Substitutions in a minibinder against a Portibacter cAMP-binding protein

The target is a cAMP-binding protein from Portibacter: MTEKEINDFLVEQSGLPLETLQPLLVRGKLKTIKKKELLAEPGKLIETSYFLINGIVRHFVIDKKKAEFTKHFMRDPDFVVSSIPGFFLRTKDNIHCEAVTDLTVIEWTYEDLIDFALKNPKFFHFLLKCIVNAYSIKEKKELALHLLDAKERYTQFLEDFPGIAYAVPLRYIASYLNIRPETLSRIRAIK

The starting design is a 64-residue minibinder: MKKRLFEELEEEFIEVLEELKFLAGILSGSVDDDGDEEDEQFLDVIEVLMDEMEDYWNEIMKEQ

Co-folded model of the target and the binder:
Amino acid sequence: MTEKEINDFLVEQSGLPLETLQPLLVRGKLKTIKKKELLAEPGKLIETSYFLINGIVRHFVIDKKKAEFTKHFMRDPDFVVSSIPGFFLRTKDNIHCEAVTDLTVIEWTYEDLIDFALKNPKFFHFLLKCIVNAYSIKEKKELALHLLDAKERYTQFLEDFPGIAYAVPLRYIASYLNIRPETLSRIRAIK
Amino acid sequence: MKKRLFEELEEEFIEVLEELKFLAGILSGSVDDDGDEEDEQFLDVIEVLMDEMEDYWNEIMKEQ
């Protein structure tokens, strides 16, 4: 995304004019993150949030038997936190947040983001919508495990995460859907 | 102009705070009925955000 496209996106999503967004934008730090690097890992405080200009991240946990379970995906353009509870509660969390691709991001601290949001209720409302959307996807996934078969869950995945299905390793999607990679491979082979 | 801007911000704060209270009520019901740890964490996030907004708003009201 160009600087103009980023600015236009933020204006549209927040409902605030660009001049009002400038104090937030000035505090942002442009960064690149390499594929496979962790944005968060268990035992460390989550102190920053990101605007994802380009790339894909995933959130996952590792259980006591060393099995990975993919919890969520995010792709550009979007606001990303490594953990909503960890970031907003200022606590440690048992989650990994990993770059699936090379990333370009704008980085803010909690204080920078919250100070701006408190002064700008429309932006606070936008952040709240992001939190609600993340919760809604979590609830929808949990319900789907009880009500939908594997093919139906994959169809829902395609709706929830447009453009990710062929941009990430198949095993991450299978982990997200609670199915074996072989099962997902067969499902995708059915046209 | 400052008074007009303050009144517009006040209306916007009230709307966000009312939405936060509504969400907290829904999430509290879900936690009580059959909520998991993630439901509790989302409720905690909403409650912290309500507290921060109320604290900020109270400070602004002192300056009026």
């Amino acid at each position: 995304m160009t600087e103009k496209e980023i600015n236009d996106f933020l204006v549209e999503q927040s409902g605030l004019p660009l001049e009002t967004l400038q104090p937030l934008l000035v505090r942002g730090k442009l960064k690149t993150i390499k594929k496979k690097e962790l944005l968060a890992e268990p035992g460390k405080l989550i102190e920053t949030s990101y605007f994802l200009i380009n790339g894909i991240v995933r959130h996952f946990v590792i259980d006591k038997k060393k099995a990975e379970f993919t919890k969520h995906f995010m792709r550009d353009p979007d606001f990303v936190v490594s953990s909503i509870p960890g970031f907003f509660l200022r606590t440690k969390d048992n989650i990994h947040c990993e770059a699936v691709t090379d990333l370009t991001v704008i980085e803010w601290t909690y204080e920078d983001l919250i100070d701006f949001a408190l002064k700008n209720p429309k932006f606070f409302h936008f952040l709240l919508k992001c939190i609600v959307n993340a919760y809604s996807i979590k609830e929808k996934k949990e319900l789907a495990l009880h009500l939908l078969d594997a093919k139906e869950r994959y169809t829902q995945f395609l709706e929830d995460f447009p453009g990710i299905a062929y941009a990430v390793p198949l095993r991450y999607i299978a982990s997200y859907l609670n199915i074996r990679p072989e099962t997902l491979s067969r499902i995708r082979a059915i046209k | 102009m400052k008074k007009r801007l303050f009144e517009e911000l006040e209306e916007e704060f009230i709307e966000v705070l009312e939405e936060l209270k509504f969400l907290a009520g829904i999430l509290s019901g879900s936690v009580d009925d059959d909520g998991d740890e993630e439901d509790e964490q989302f409720l905690d996030v909403i409650e912290v955000l309500m507290d921060e907004m109320e604290d900020y708003w109270n400070e602004i009201m002192k300056e009026q």

All structures and effects on binding here are computed rather than measured, so they are best read as plausible estimates.

Computed ranking of V16Y+E38W+D39V against the target places it far below the starting design, which remains the incumbent. Originally, binder V16 rests against target P121 and F124, binder E38 forms a salt bridge with target K71, and binder D39 bonds to target Y135 and K138. The variant cannot be placed reliably on the target. Crowding at position 16 and the loss of two acids facing lysines are both possible causes.

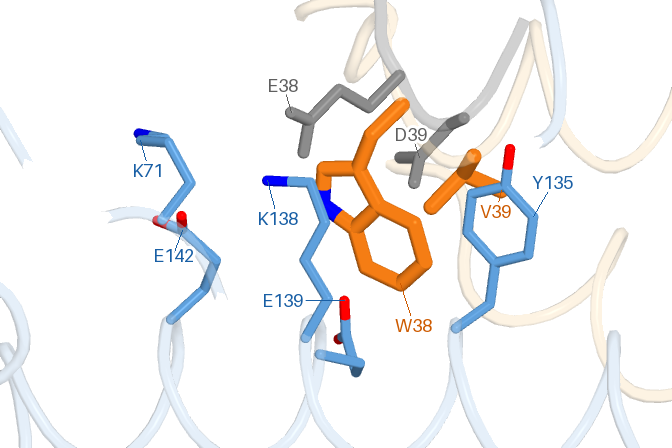
Binder E38W and D39V near target K71, Y135 and K138, with old side chains gray, new ones orange and target residues blue. Each close-up shows one of several predicted models, with close polar atoms joined by dashes; the description keeps to bonds found in a majority of the models.

With E12F, the binder's predicted hold on the target is much looser. The phenylalanine, on the first helix, lies against target P121 and K122 as the glutamate does, but binder V16, a turn away, loses contact with P121. A bulky ring may fit poorly here, though that small difference hardly explains so large a drop.

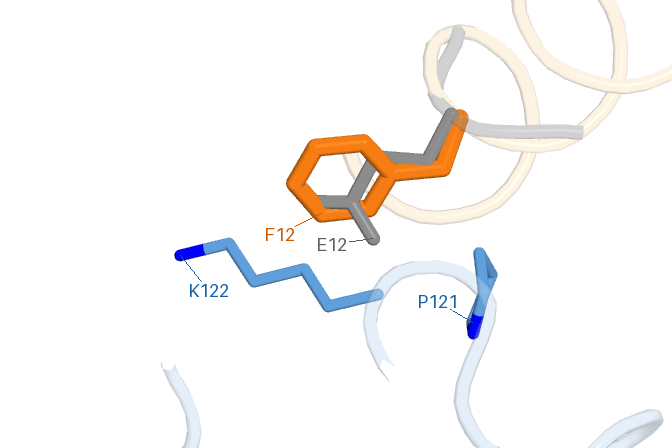
Binder E12F beside target P121 and K122.

The predicted affinity of the F13Y variant comes out ahead of the incumbent's. The phenylalanine sits against target L118 and P121, while the tyrosine keeps the P121 contact and forms a hydrogen bond to the backbone of L118. The added hydroxyl is the only chemical difference, so this bond probably supplies the gain. F13Y is carried forward.

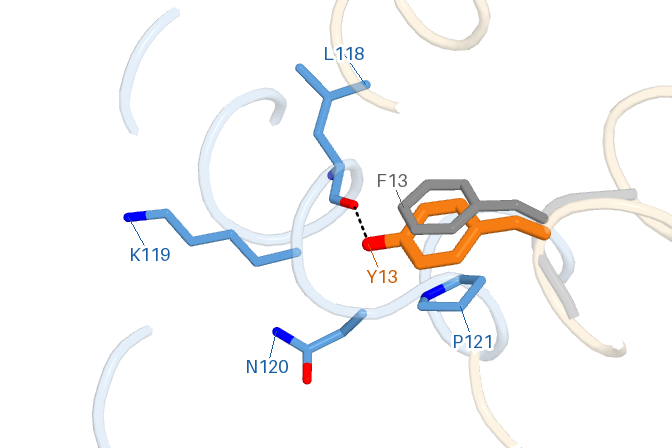
Binder F13Y with target L118, K119, N120 and P121.

Y13M+F42L+V45W+M53L is likely to be very detrimental to binding, relative to the new incumbent. Methionine cannot make the tyrosine's hydrogen bond. On the binder's second helix, F42 and V45 normally cover a hydrophobic patch around target I84, and binder M53 meets target L118 and F124. No dependable bound arrangement emerges, so an oversized tryptophan is only one candidate explanation.

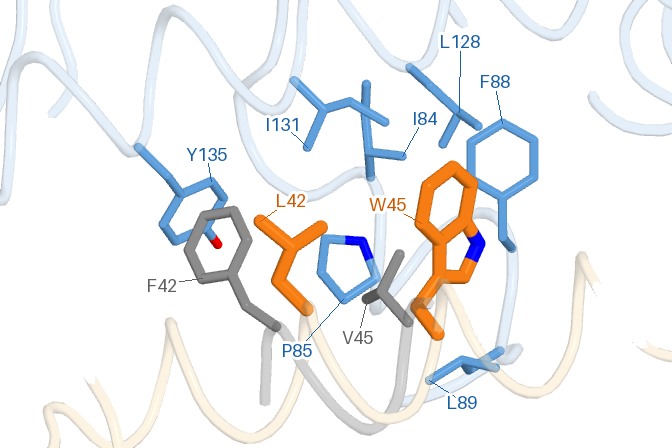
Binder V45W and F42L among target I84, F88, L89, I131 and Y135.

Modelling places Y13F+F42Y+Y56W below the incumbent. Binder Y42 keeps target I84, I131 and Y135, and binder W56 keeps target L118 and K119. Binder F13, however, lacks the backbone bond and only grazes target P121, while binder L20 loses target F124. Undoing the earlier gain plausibly contributes, although the two larger rings may carry costs of their own.

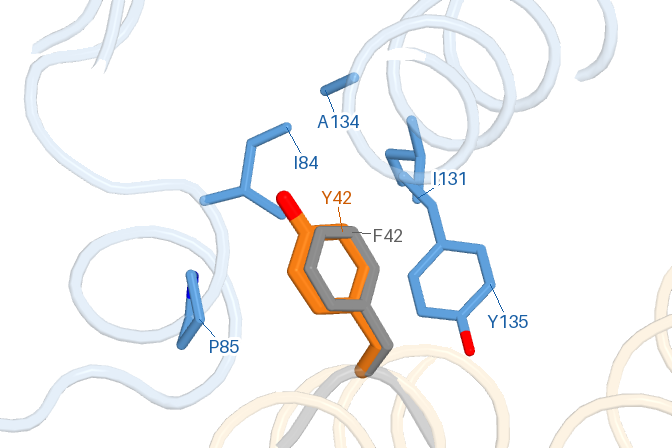
Binder F42Y with target I84, I131 and Y135.

The change L27M+I46V+L49I+E52L leaves the modelled hold on the target looser. Binder M27 still meets target Y135, and binder I49 still meets target F88 and F124. Position 46 loses a marginal contact with target L128, and position 52 trades a hydrogen bond to target Y110 for faint nonpolar contacts. Binder V16 and L20 also part from target F124, and binder M53 from target L118, suggesting that the combination disturbs packing on both helices.

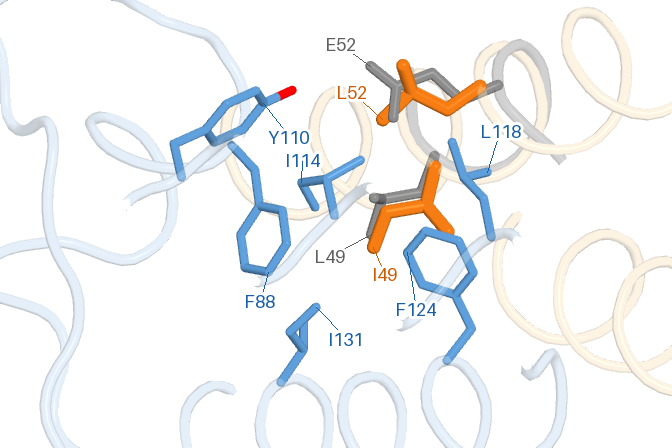
Binder L49I and E52L near target F88, Y110, I114 and F124.

In computed affinity, E12Q+L27Y+Q41Y+M53L comes out behind the incumbent. All four positions keep their partners, with binder Y41 reaching target I84 as well as P85, and binder F42 picks up target V132. The losses lie elsewhere: binder D36 gives up its salt bridge to target K138, and binder L20 and D39 no longer lean on target F124 and Y135, respectively. The larger rings may shift the binder enough to cost more than they add.

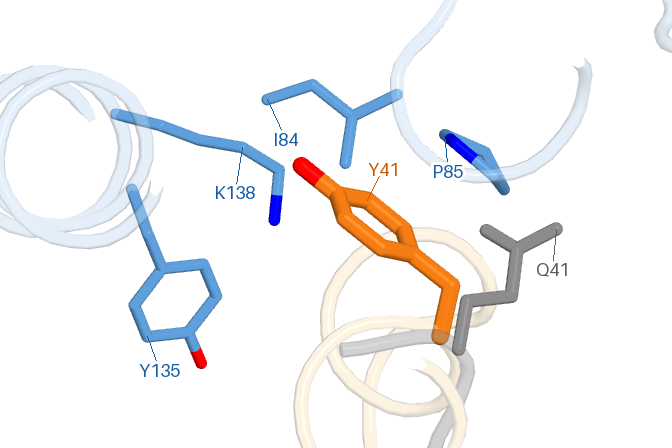
Binder Q41Y with target I84, P85, Y135 and K138.

E12Q+S30A+F42L+E52P is expected to be strongly detrimental to binding. Binder Q12 keeps its contacts, A30 has no lasting one, and E38 gains a salt bridge to target K138. Leucine at 42 retains target Y135 but no longer reaches I84 or I131. Proline at 52 meets target L118 in place of bonding to Y110, and it lacks the backbone NH that a helix needs. Lost hydrophobic coverage and helix strain are both credible causes.

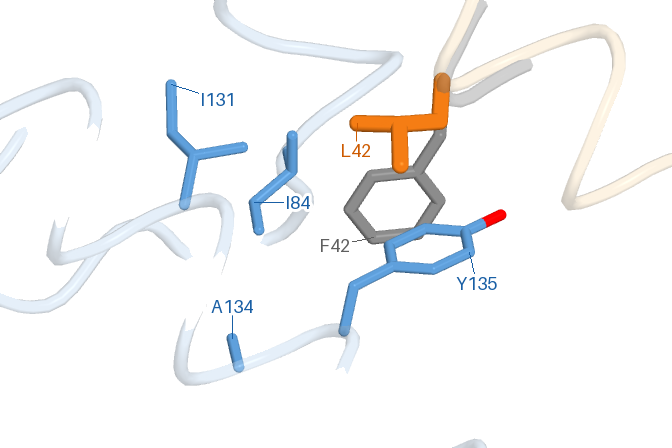
Binder F42L with target I84, I131, A134 and Y135.

The prediction for E12Q+S30K+D44Q+M53L places it above the incumbent. Where binder S30 only brushes target Y135, the longer, positively charged K30 forms a salt bridge with target E139. The other positions keep their target partners: P121 and K122 for position 12, L89 for 44, and L118 and F124 for 53. The new charge pair is the most visible explanation, but it is not tested alone. All four substitutions are carried forward.

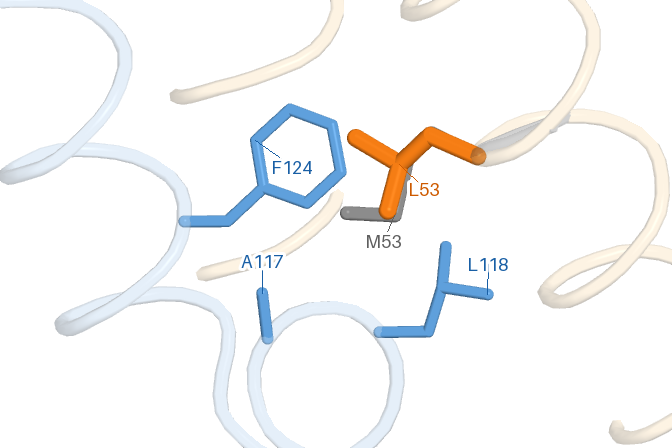
Binder M53L beside target A117, L118 and F124.

With L9W+Y13L+L23F, the predicted hold is neither clearly tighter nor looser, and the incumbent stays. Binder W9 only skims target P121, binder L13 keeps P121 but loses target L118, and binder F23 exchanges target L128 for Y135 while retaining V132. Binder L53 and Y56 lose target L118 and K119, respectively. The contacts do not explain why these losses cost so little.

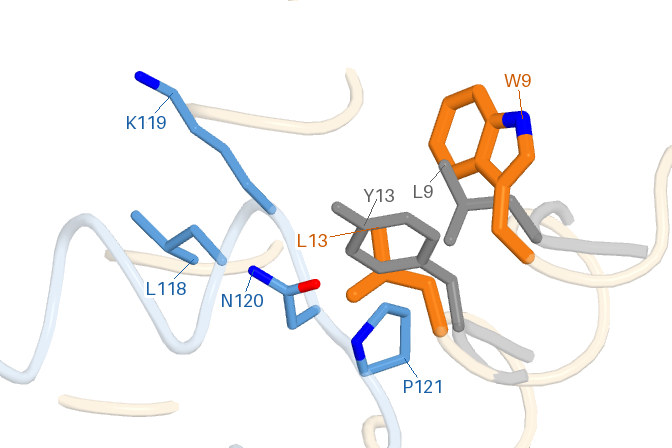
Binder Y13L and L9W near target L118 through P121.

The expected affinity of E38M+V45I+Y56Q comes out about even, and the variant is not kept. Binder I45 covers target I84, F88 and L89 just as valine does. The salt bridges from binder positions 38 and 39 to target K71 and K138 disappear, binder V48 and Q56 lose target L89 and K119, respectively, and binder E52 gains target L118. Removing E38 also relieves repulsion from target E142, which may offset some of the losses.

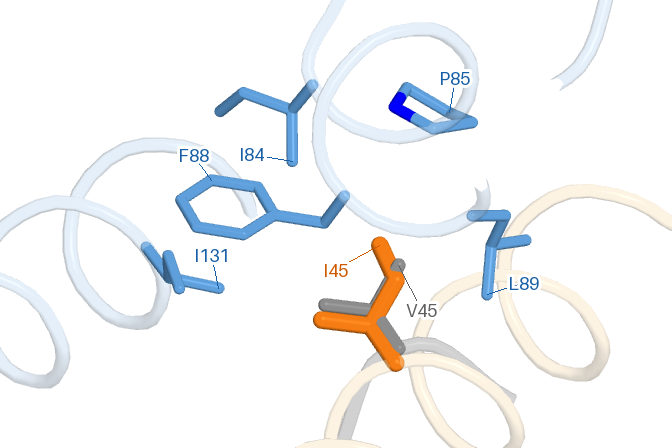
Binder V45I among target I84, P85, F88 and L89.

Y13A+D36L+L49A is likely detrimental to binding, relative to the incumbent. Binder A13 loses target L118, binder L36 in the loop loses the salt bridge to target K138, and binder A49 keeps target F124 but not F88. Binder W57 takes over the bond to the L118 backbone, yet binder L23 comes away from target L128 and V132. The small alanines probably leave the interface underfilled, though the lost charge pair may matter too.

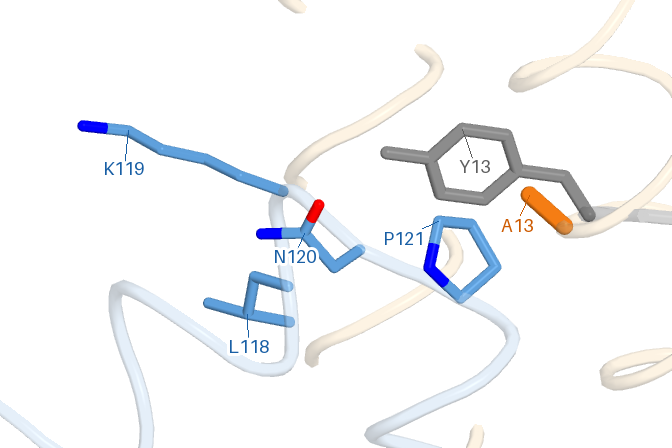
Binder Y13A with target L118 through P121.

Modelling puts Q12E+L27M+K30R roughly level with the incumbent, which is retained. Binder E12 gains a salt bridge to target K122 and binder M27 stays on target Y135, while binder R30 scarcely reaches target E139. Among other shifts, binder E38 gains a bridge to target K138 and binder Y13 loses its backbone bond. Gains and losses appear to cancel.

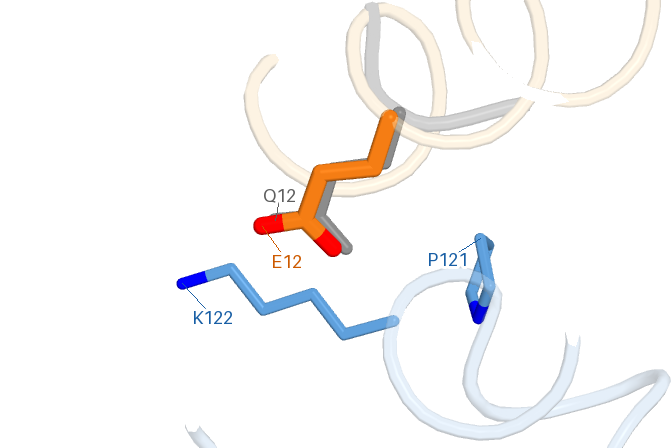
Binder Q12E beside target P121 and K122.

The change K2S+E52M+N58Q makes the predicted hold tighter, and this variant becomes the incumbent. Binder positions 2 and 58 have no persistent target contact before or after. Methionine at 52 gives up the hydrogen bond to target Y110 for light contact with Y110, I114 and L118, and binder L53 loses target L118. An uncharged side chain may suit this largely nonpolar patch, but leucine made similar contacts in a variant that ranked lower, so the contacts leave the gain unexplained.

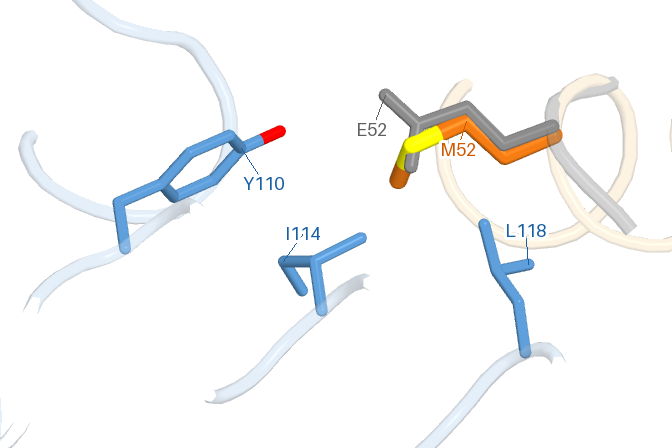
Binder E52M near target Y110, I114 and L118.

The computed affinity of Y13L+E19L+K30N+Q44Y comes out far behind the incumbent's. Binder L13 loses the bond to the target L118 backbone, binder L19 loses the hydrogen bond to target H125, and binder N30 replaces the salt bridge to target E139 with a hydrogen bond to Y135. Binder Y44 stays on target L89, binder W57 again bonds to target L118, and binder L23 loses target L128. Since Y13L was tolerated in another combination, the drop may reflect losing several polar links together.

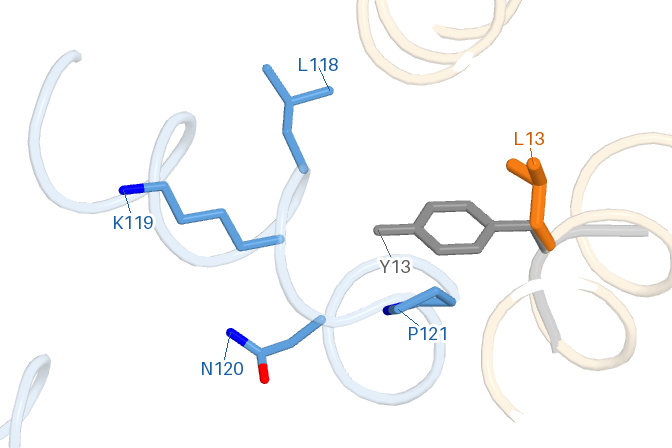
Binder Y13L with target L118, K119, N120 and P121.

The best design overall carries K2S+E12Q+F13Y+S30K+D44Q+E52M+M53L+N58Q. It is predicted to bind far better than the start, with a confidently modelled interface. Its sequence is: MSKRLFEELEEQYIEVLEELKFLAGILSGKVDDDGDEEDEQFLQVIEVLMDMLEDYWQEIMKEQ

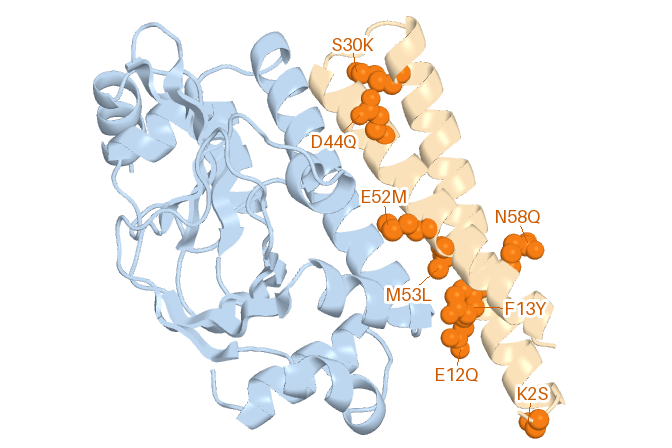
The final complex, with the target pale blue, the binder pale orange and side chains that differ from the start as orange spheres.

The predictions favor two helices presenting a continuous hydrophobic face to this target. On the first, binder V16, L20, L23 and L27 run across target P121, F124, L128, V132 and Y135. On the second, binder F42, V45, V48, L49 and L53 cover target I84, F88, L89, F124 and I131, and binder Y56 rests on target L118 and K119. Phenylalanine is the best-supported choice at 42, valine or isoleucine at 45, and leucine at 49. Methionine at 52 is favored only as part of a group.

Around that face, the predictions favor well-placed polar partners. Tyrosine at binder position 13, bonding to the target L118 backbone, is the only gain shown by a single substitution, although some combinations lose that bond at little cost. The best design also pairs binder E19 with target H125, binder K30 with target E139, and the acids at binder positions 36, 38 and 39 with target K71 and K138.

The predictions most directly disfavor phenylalanine at binder position 12. With less certainty, because the substitutions come in groups, they also argue against large rings at 16 or 45, smaller side chains at 42 or 49, proline within the second helix, and removing the polar links at 13, 19 and 30 together.